A binder to this site on shikimate kinase from Salinispora arenicola faces a mixed surface: hydrophobic patches on helices and loops, interspersed with glutamate and arginine. It must cover nonpolar side chains without leaving charges buried and unpaired. The binder here is a nanobody, and each variant is compared with the parent sequence, the best design up to that point. All structures and binding effects described are computed predictions, not measurements.

Target sequence: MAPVCVLVGPPGSGKTTVGQALAELLGVEFRDTDLDVEATAGKPISEIFIDEGEAHFRALEREAVAAQLASATGVLALGGGAVLAEQTRAALVGHTVVYLSVELPDAVRRVGLGAGRPLLAVNPRATLKHLLDQRRPYYAAVATATVVTDGRTPEQLAVEVAALLAA

Starting nanobody: DVQLVESGGGLVQPGGSLRLSCVASGFSVSTYTMGWVRQAPGKGLEWVSEINVDGLTLYADSVKGRFAISRDNAKNTLYLQMNRLKPEDTAVYYCARGEYNDFTWGYAGQGTQVTVSS

Folding the sequences together gives this model.
Amino acid sequence: MAPVCVLVGPPGSGKTTVGQALAELLGVEFRDTDLDVEATAGKPISEIFIDEGEAHFRALEREAVAAQLASATGVLALGGGAVLAEQTRAALVGHTVVYLSVELPDAVRRVGLGAGRPLLAVNPRATLKHLLDQRRPYYAAVATATVVTDGRTPEQLAVEVAALLAA
Amino acid sequence: DVQLVESGGGLVQPGGSLRLSCVASGFSVSTYTMGWVRQAPGKGLEWVSEINVDGLTLYADSVKGRFAISRDNAKNTLYLQMNRLKPEDTAVYYCARGEYNDFTWGYAGQGTQVTVSS
Repeated sequence: MAPVCVLVGPPGSGKTTVGQALAELLGVEFRDTDLDVEATAGKPISEIFIDEGEAHFRALEREAVAAQLASATGVLALGGGAVLAEQTRAALVGHTVVYLSVELPDAVRRVGLGAGRPLLAVNPRATLKHLLDQRRPYYAAVATATVVTDGRTPEQLAVEVAALLAA
Repeated sequence: DVQLVESGGGLVQPGGSLRLSCVASGFSVSTYTMGWVRQAPGKGLEWVSEINVDGLTLYADSVKGRFAISRDNAKNTLYLQMNRLKPEDTAVYYCARGEYNDFTWGYAGQGTQVTVSS
């Protein structure tokens, strides 16, 4: 068993909405590893970070990715940081993986103080650009195709991805 | 309470080296993505480096090959080894902990000043 398509990309790339539209277009199931992690934990990922820490979330994430790659038959979306794990990149070899590339999300967020000043609230957009630039090689390394998402609807992107799968 | 305390900054000549330390309390440095950001005089924040929970390290292009991030879990301390320092590395350096939103930092320390000049 294998997914017909695995979607990867950063937060804000539209993996869930494009994945849902693509699954509907193809008449297959849609699965999202972030949702699987939340179902397993019984709580939102943000609460997993607070209660158990990031390392625990990443362990659940690796397990969810491995399980879904072995059992899913439709469209599978991976969480934005999943491909940073070497185990996950190795497991994607031989799968059809589409990288949903995004220029920048518009969201601006301020973060709370730790023991100091609210350092990271000043320019989240510039920070996102730097982090995205450093992560792009990991998305590109696993991708069999890349689709630029900026300026397009999930339905338009789903049609484009479906055409790639048919080729 | 989450606290991050940076130290190890100072005045150094171009080509010199410094090792920054960041002692954490209230959480384990091994369980979150940890990183360094810096702010040069009159400039905005610049991401410098990070180390994720699996030990994967990432660096800004401007410091790649010169800086090395590491952590000592027994001392709950994050390090930044800075080699072949240049005047453009002059900045206040902050230690930071990641949060759920992959591209933001939840906590940062007070910073430590690094000055590179002859």

Numbering is sequential along each chain and follows no antibody scheme. All mutations are in the nanobody, whose variable loops are CDR1, CDR2 and CDR3.

## Variant 1: positions 31 and 103

Mutating threonine 31 to asparagine in CDR1 and phenylalanine 103 to leucine in CDR3 gives much higher predicted affinity. Residue 31 keeps its main-chain hydrogen bonds to target Glu54 and Ala55 but stops packing against Ala55. Phe103 lies against target Pro10, Pro11, Leu128, Leu131 and Leu132, whereas leucine retains only Leu128. The smaller side chain may fit with less strain, but the contacts neither explain the gain nor apportion it. Both mutations carry forward.

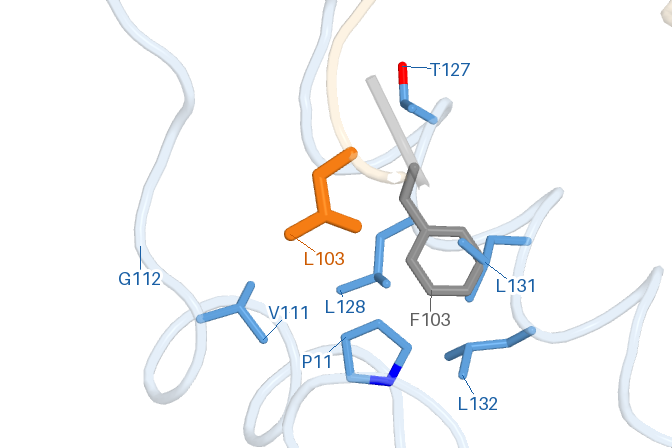
Phenylalanine 103 (old, gray) to leucine (new, orange), with target residues in blue, including Pro11, Leu128 and Leu131. The close-ups each come from a single predicted structure, whose polar contacts are dashed; the text follows the consensus of the predictions, so the two can differ.

## Variant 2: positions 98, 99 and 100

Changing glycine 98 to serine, glutamate 99 to aspartate and tyrosine 100 to alanine, all in CDR3, is computed to be favorable. Ser98 hydrogen-bonds to target Glu54, where glycine has no stable partner. Either acid at 99 only grazes target Phe49. Alanine preserves the tyrosine's contacts with target Ser46 and Phe49 and adds Ile45, suggesting that a methyl group suffices against this helix. All three mutations enter the parent sequence, their individual effects unresolved.

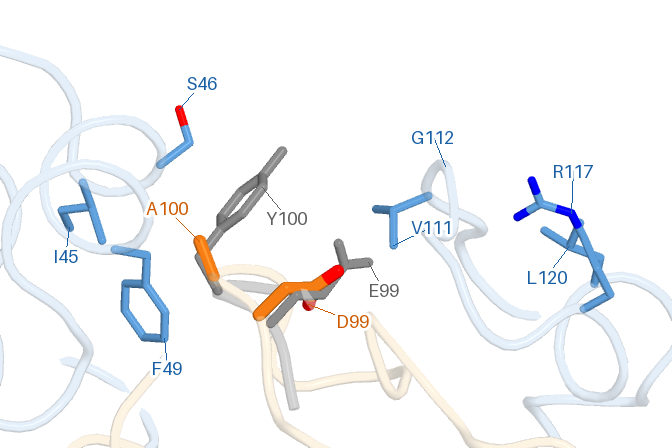
Tyrosine 100 to alanine and glutamate 99 to aspartate, with target Ile45, Ser46, Phe49 and Arg117.

## Variant 3: position 31

Predicted affinity is lower on mutating asparagine 31 to arginine, so asparagine stays. The hydrogen bonds to target Glu54 and Ala55 survive, as they use only backbone atoms. Elsewhere, binder Trp105 gains target Val122, and binder Tyr107 loses target Gly114. The local contacts offer no clear explanation.

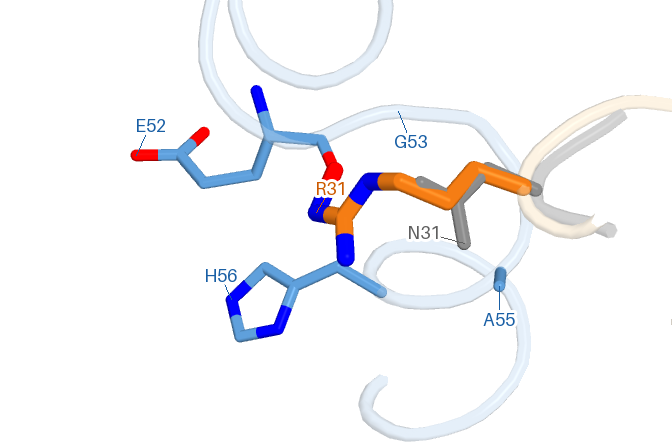
Asparagine 31 to arginine, with target Glu52, Gly53, Ala55 and His56.

## Variant 4: positions 56, 98 and 100

Together, leucine 56 to histidine, serine 98 to tyrosine and alanine 100 to isoleucine are computed to be strongly unfavorable and are dropped. No reliable binding geometry emerges. In the parent sequence, Leu56 of CDR2 rests on target Leu84 and Tyr138, which may suit polar histidine poorly. Larger residues at 98 and 100 could also crowd target Glu54 and Phe49.

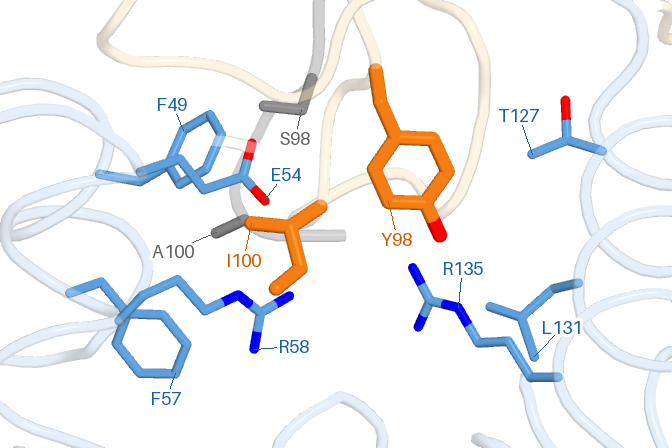
Alanine 100 to isoleucine and serine 98 to tyrosine, with target Phe49, Glu54 and Arg58.

## Variant 5: positions 56, 59 and 103

With leucine 56 to asparagine, tyrosine 59 to arginine and leucine 103 to isoleucine, predicted affinity is lower. Asn56 gives up target Leu84 and Tyr138, and residue 59 loses a faint contact with target Gln134. As the nanobody shifts, Ile103 keeps target Leu128 but trades Pro11 for Val111 and Leu113. Lost hydrophobic packing at 56 is one plausible cost. The parent sequence stands.

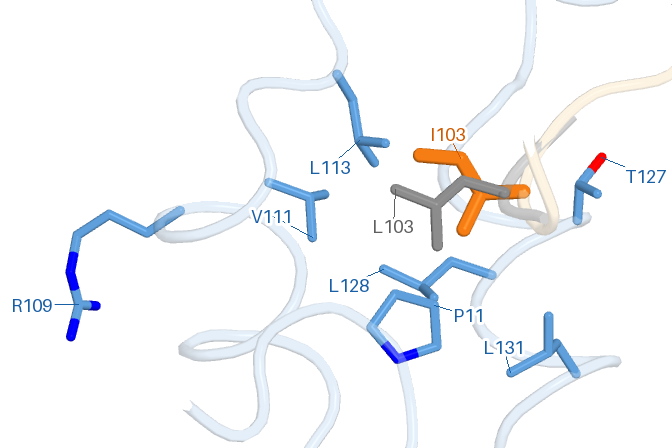
Leucine 103 to isoleucine, with target Pro11, Val111, Leu113 and Leu128.

## Variant 6: positions 32 and 56

Pairing tyrosine 32 to threonine with leucine 56 to phenylalanine makes predicted affinity far lower, and neither is kept. The complex cannot be modelled with confidence. In the parent sequence, Tyr32 hydrogen-bonds to the backbone of target Phe49 and lies against Phe49 and Gly53. Threonine is probably too short to do this, though the phenylalanine may also contribute.

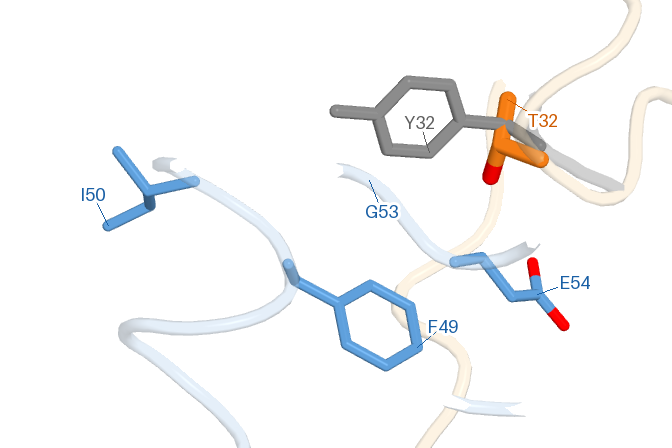
Tyrosine 32 to threonine, overlaid on the parent's binding geometry, with target Phe49, Gly53 and Glu54.

## Variant 7: position 56

On its own, leucine 56 to tyrosine is computed to be unfavorable. Packing against target Leu84 and Tyr138 gives way to glancing contacts with Glu86 and Tyr138, suggesting that the ring fits this patch poorly. A new salt bridge from binder Asp102 to target Arg58 evidently does not compensate, and leucine remains.

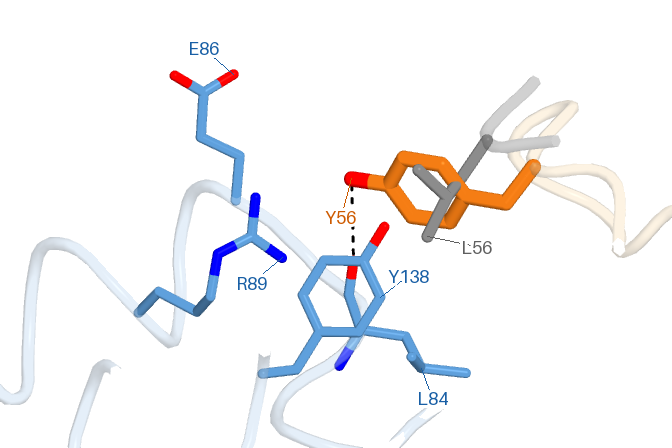
Leucine 56 to tyrosine, with target Leu84, Glu86, Arg89 and Tyr138.

## Variant 8: positions 33, 50 and 58

Threonine 33 to glutamate, glutamate 50 to leucine and leucine 58 to tryptophan give much lower predicted affinity and are set aside. Residue 33 keeps only its backbone hydrogen bond to target Glu54, and its new negative charge may repel that glutamate. At the edges of CDR2, Leu50 meets target Leu131 more fully and Trp58 retains target Gln134. The nanobody moves, however, and its Leu56 leaves target Leu84.

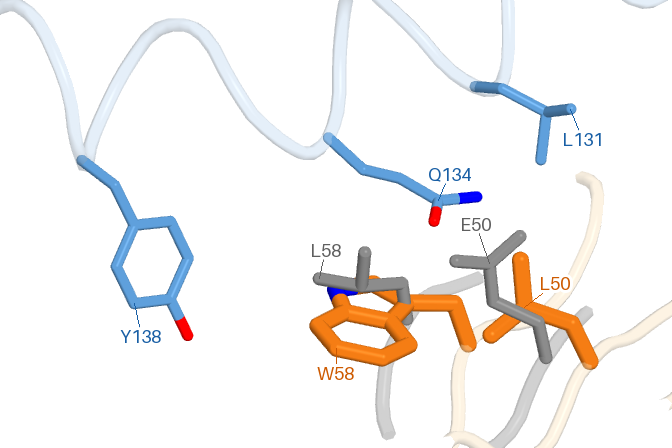
Leucine 58 to tryptophan and glutamate 50 to leucine, with target Leu131, Gln134 and Tyr138.

## Variant 9: position 105

Predicted affinity is higher on changing tryptophan 105 to tyrosine in CDR3. Tryptophan only brushes target Thr127, and tyrosine has no persistent target contact, so the benefit is probably indirect. The smaller ring may let the loop settle differently: binder Leu103 gains packing against target Arg135, while binder Tyr107 loses target Gly114. Tyr105 joins the parent sequence.

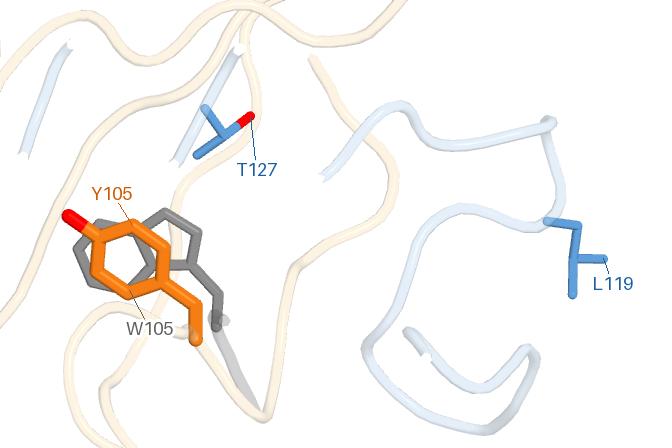
Tryptophan 105 to tyrosine, with target Leu119 and Thr127.

## Variant 10: position 56

Leucine 56 to isoleucine is computed to be unfavorable and is not retained. Contacts with target Leu84 and Tyr138 become marginal, although binder Tyr107 picks up target Leu119. Isoleucine matches leucine in size but branches closer to the backbone, so this patch seems to select for shape as well as hydrophobicity.

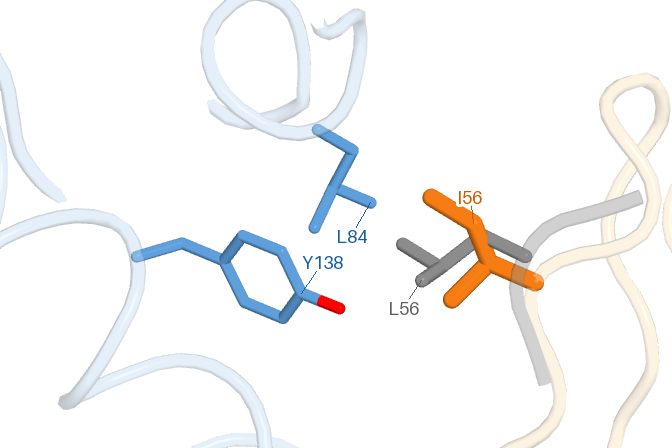
Leucine 56 to isoleucine, with target Leu84 and Tyr138.

## Variant 11: positions 54, 99 and 106

Combining aspartate 54 to asparagine, aspartate 99 to threonine and glycine 106 to asparagine yields lower predicted affinity. In the current parent sequence, Asp54 and Asp99 form salt bridges with target Arg62 and Arg117, respectively, and the Gly106 backbone hydrogen-bonds to Arg117. All these bonds disappear. Neutral replacements cannot balance arginine's charge, which may explain part of the decline. None carries forward.

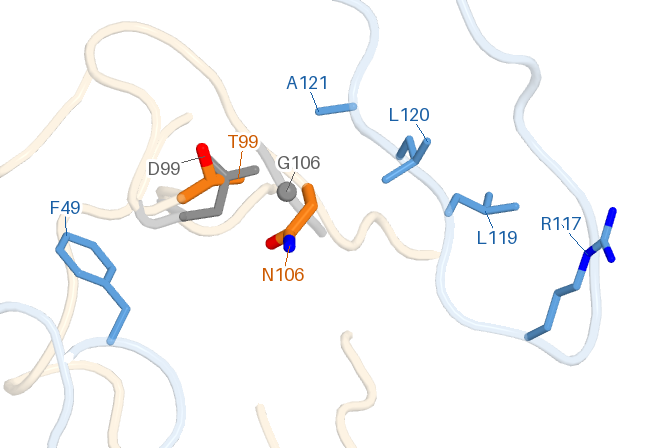
Glycine 106 to asparagine and aspartate 99 to threonine, with target Phe49 and Arg117.

## Variant 12: positions 31, 102 and 106

The set of asparagine 31 to lysine, aspartate 102 to valine and glycine 106 to tryptophan is computed to be very unfavorable and is discarded. Lys31 preserves the backbone bonds. Val102 still touches target Pro11 but loses the salt bridge to Arg135, which pairs with binder Glu50 in a shifted complex. Trp106 meets target Pro118 instead of bonding to Arg117. Either lost arginine interaction could matter.

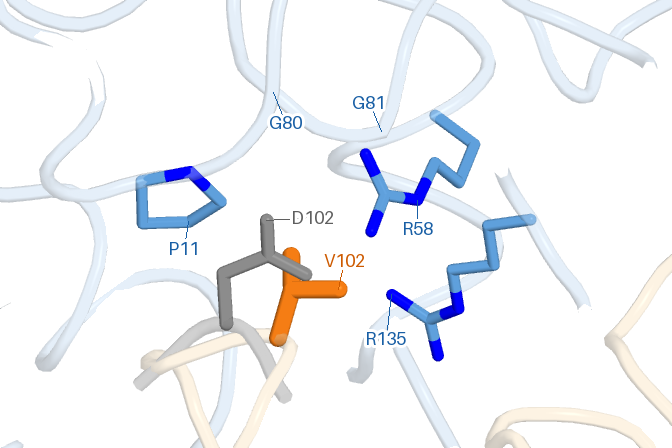
Aspartate 102 to valine, with target Pro11, Arg58 and Arg135.

## Variant 13: positions 31, 50 and 104

For asparagine 31 to arginine, glutamate 50 to aspartate and threonine 104 to alanine, predicted affinity is lower, leaving the parent sequence unchanged. The nanobody repositions, the shorter Asp50 scarcely reaches target Leu131, and residue 104 stays peripheral. Arg31 keeps its backbone bonds but may contribute, given its result alone in an earlier background.

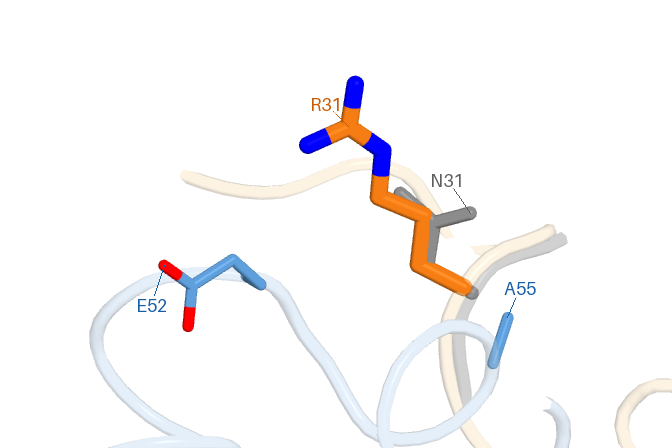
Asparagine 31 to arginine, with target Glu52 and Ala55.

## Variant 14: position 105

Tyrosine 105 to aspartate is computed to be strongly unfavorable, so tyrosine stays. Unlike tyrosine, aspartate contacts target Leu120 and hydrogen-bonds to Thr127. Yet the complex rearranges: binder Trp47, Asp54 and Leu56 lose target Leu131, Arg62 and Leu84, respectively. Binder Asp102 pairs with target Arg58 but also nears the like-charged Glu54. A local gain apparently comes at the expense of the wider interface.

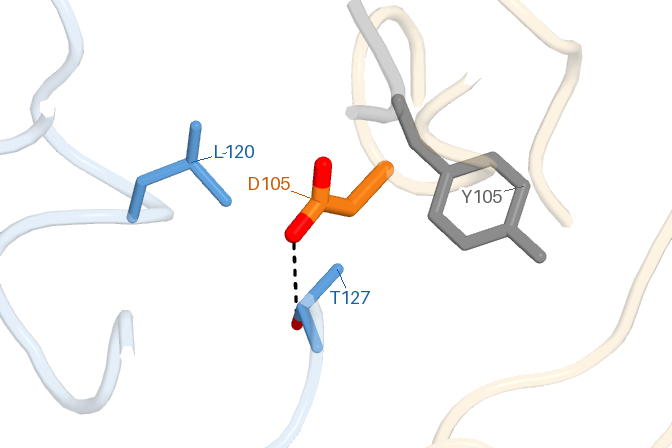
Tyrosine 105 to aspartate, with target Leu120 and Thr127.

## Variant 15: positions 32 and 105

Mutating tyrosine 32 to aspartate and tyrosine 105 to proline gives far lower predicted affinity, and neither is adopted. No dependable model of the complex results. Aspartate would replace a ring lying against target Phe49, Gly53 and Glu54 with a potentially repulsive charge, while proline could distort CDR3.

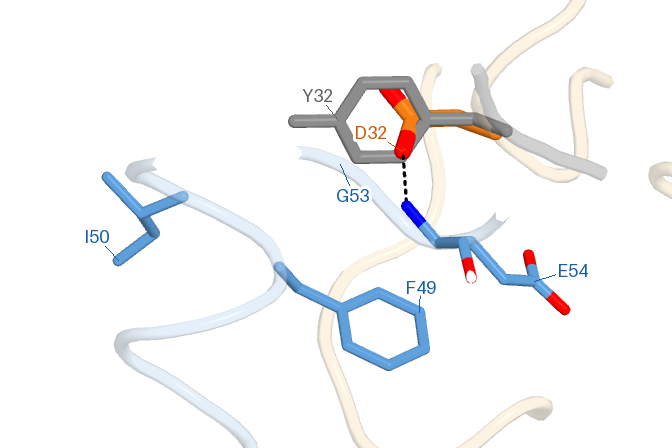
Tyrosine 32 to aspartate, with target Phe49, Ile50, Gly53 and Glu54.

## What the predictions favor

Variant 9 ranks best, with a confidently modelled interface and much higher predicted affinity than the start. It carries Asn31, Ser98, Asp99, Ala100, Leu103 and Tyr105.

Final sequence: DVQLVESGGGLVQPGGSLRLSCVASGFSVSNYTMGWVRQAPGKGLEWVSEINVDGLTLYADSVKGRFAISRDNAKNTLYLQMNRLKPEDTAVYYCARSDANDLTYGYAGQGTQVTVSS

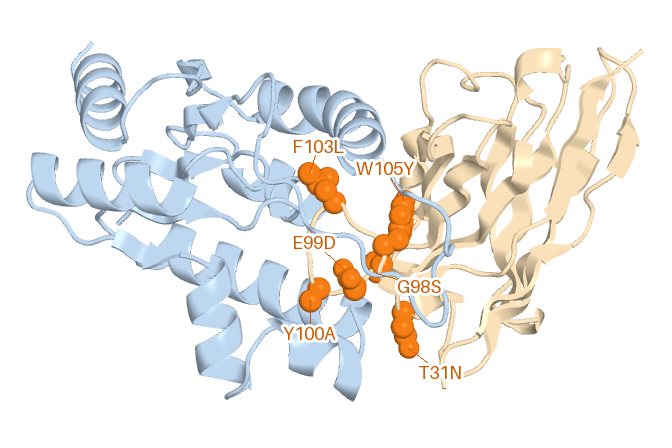
The final complex, with the target pale blue, the nanobody pale orange and side chains that differ from the start as orange spheres.

Around target Phe49 and Glu54, the predictions favor a binder with backbone bonds from Asn31, the ring of Tyr32, small hydroxyl-bearing residues at 33 and 98, and a compact Ala100. They also favor aspartates at 54, 99 and 102, facing target Arg62, Arg117 and Arg135, with glycine at 106. Most of these preferences rest on combined mutations and remain tentative.

For the hydrophobic patches, the models prefer binder Leu56 against target Leu84 and Tyr138, and binder Leu103 against target Pro11, Leu128 and Leu131. Framework Trp47, never varied, adds packing along the target helix bearing Leu131. At 105, tyrosine is preferred even without a direct contact.

The predictions argue against arginine at 31, isoleucine or tyrosine at 56 and aspartate at 105. Less directly, they also disfavor adding acids near target Glu54 or removing those that pair with the target's arginines.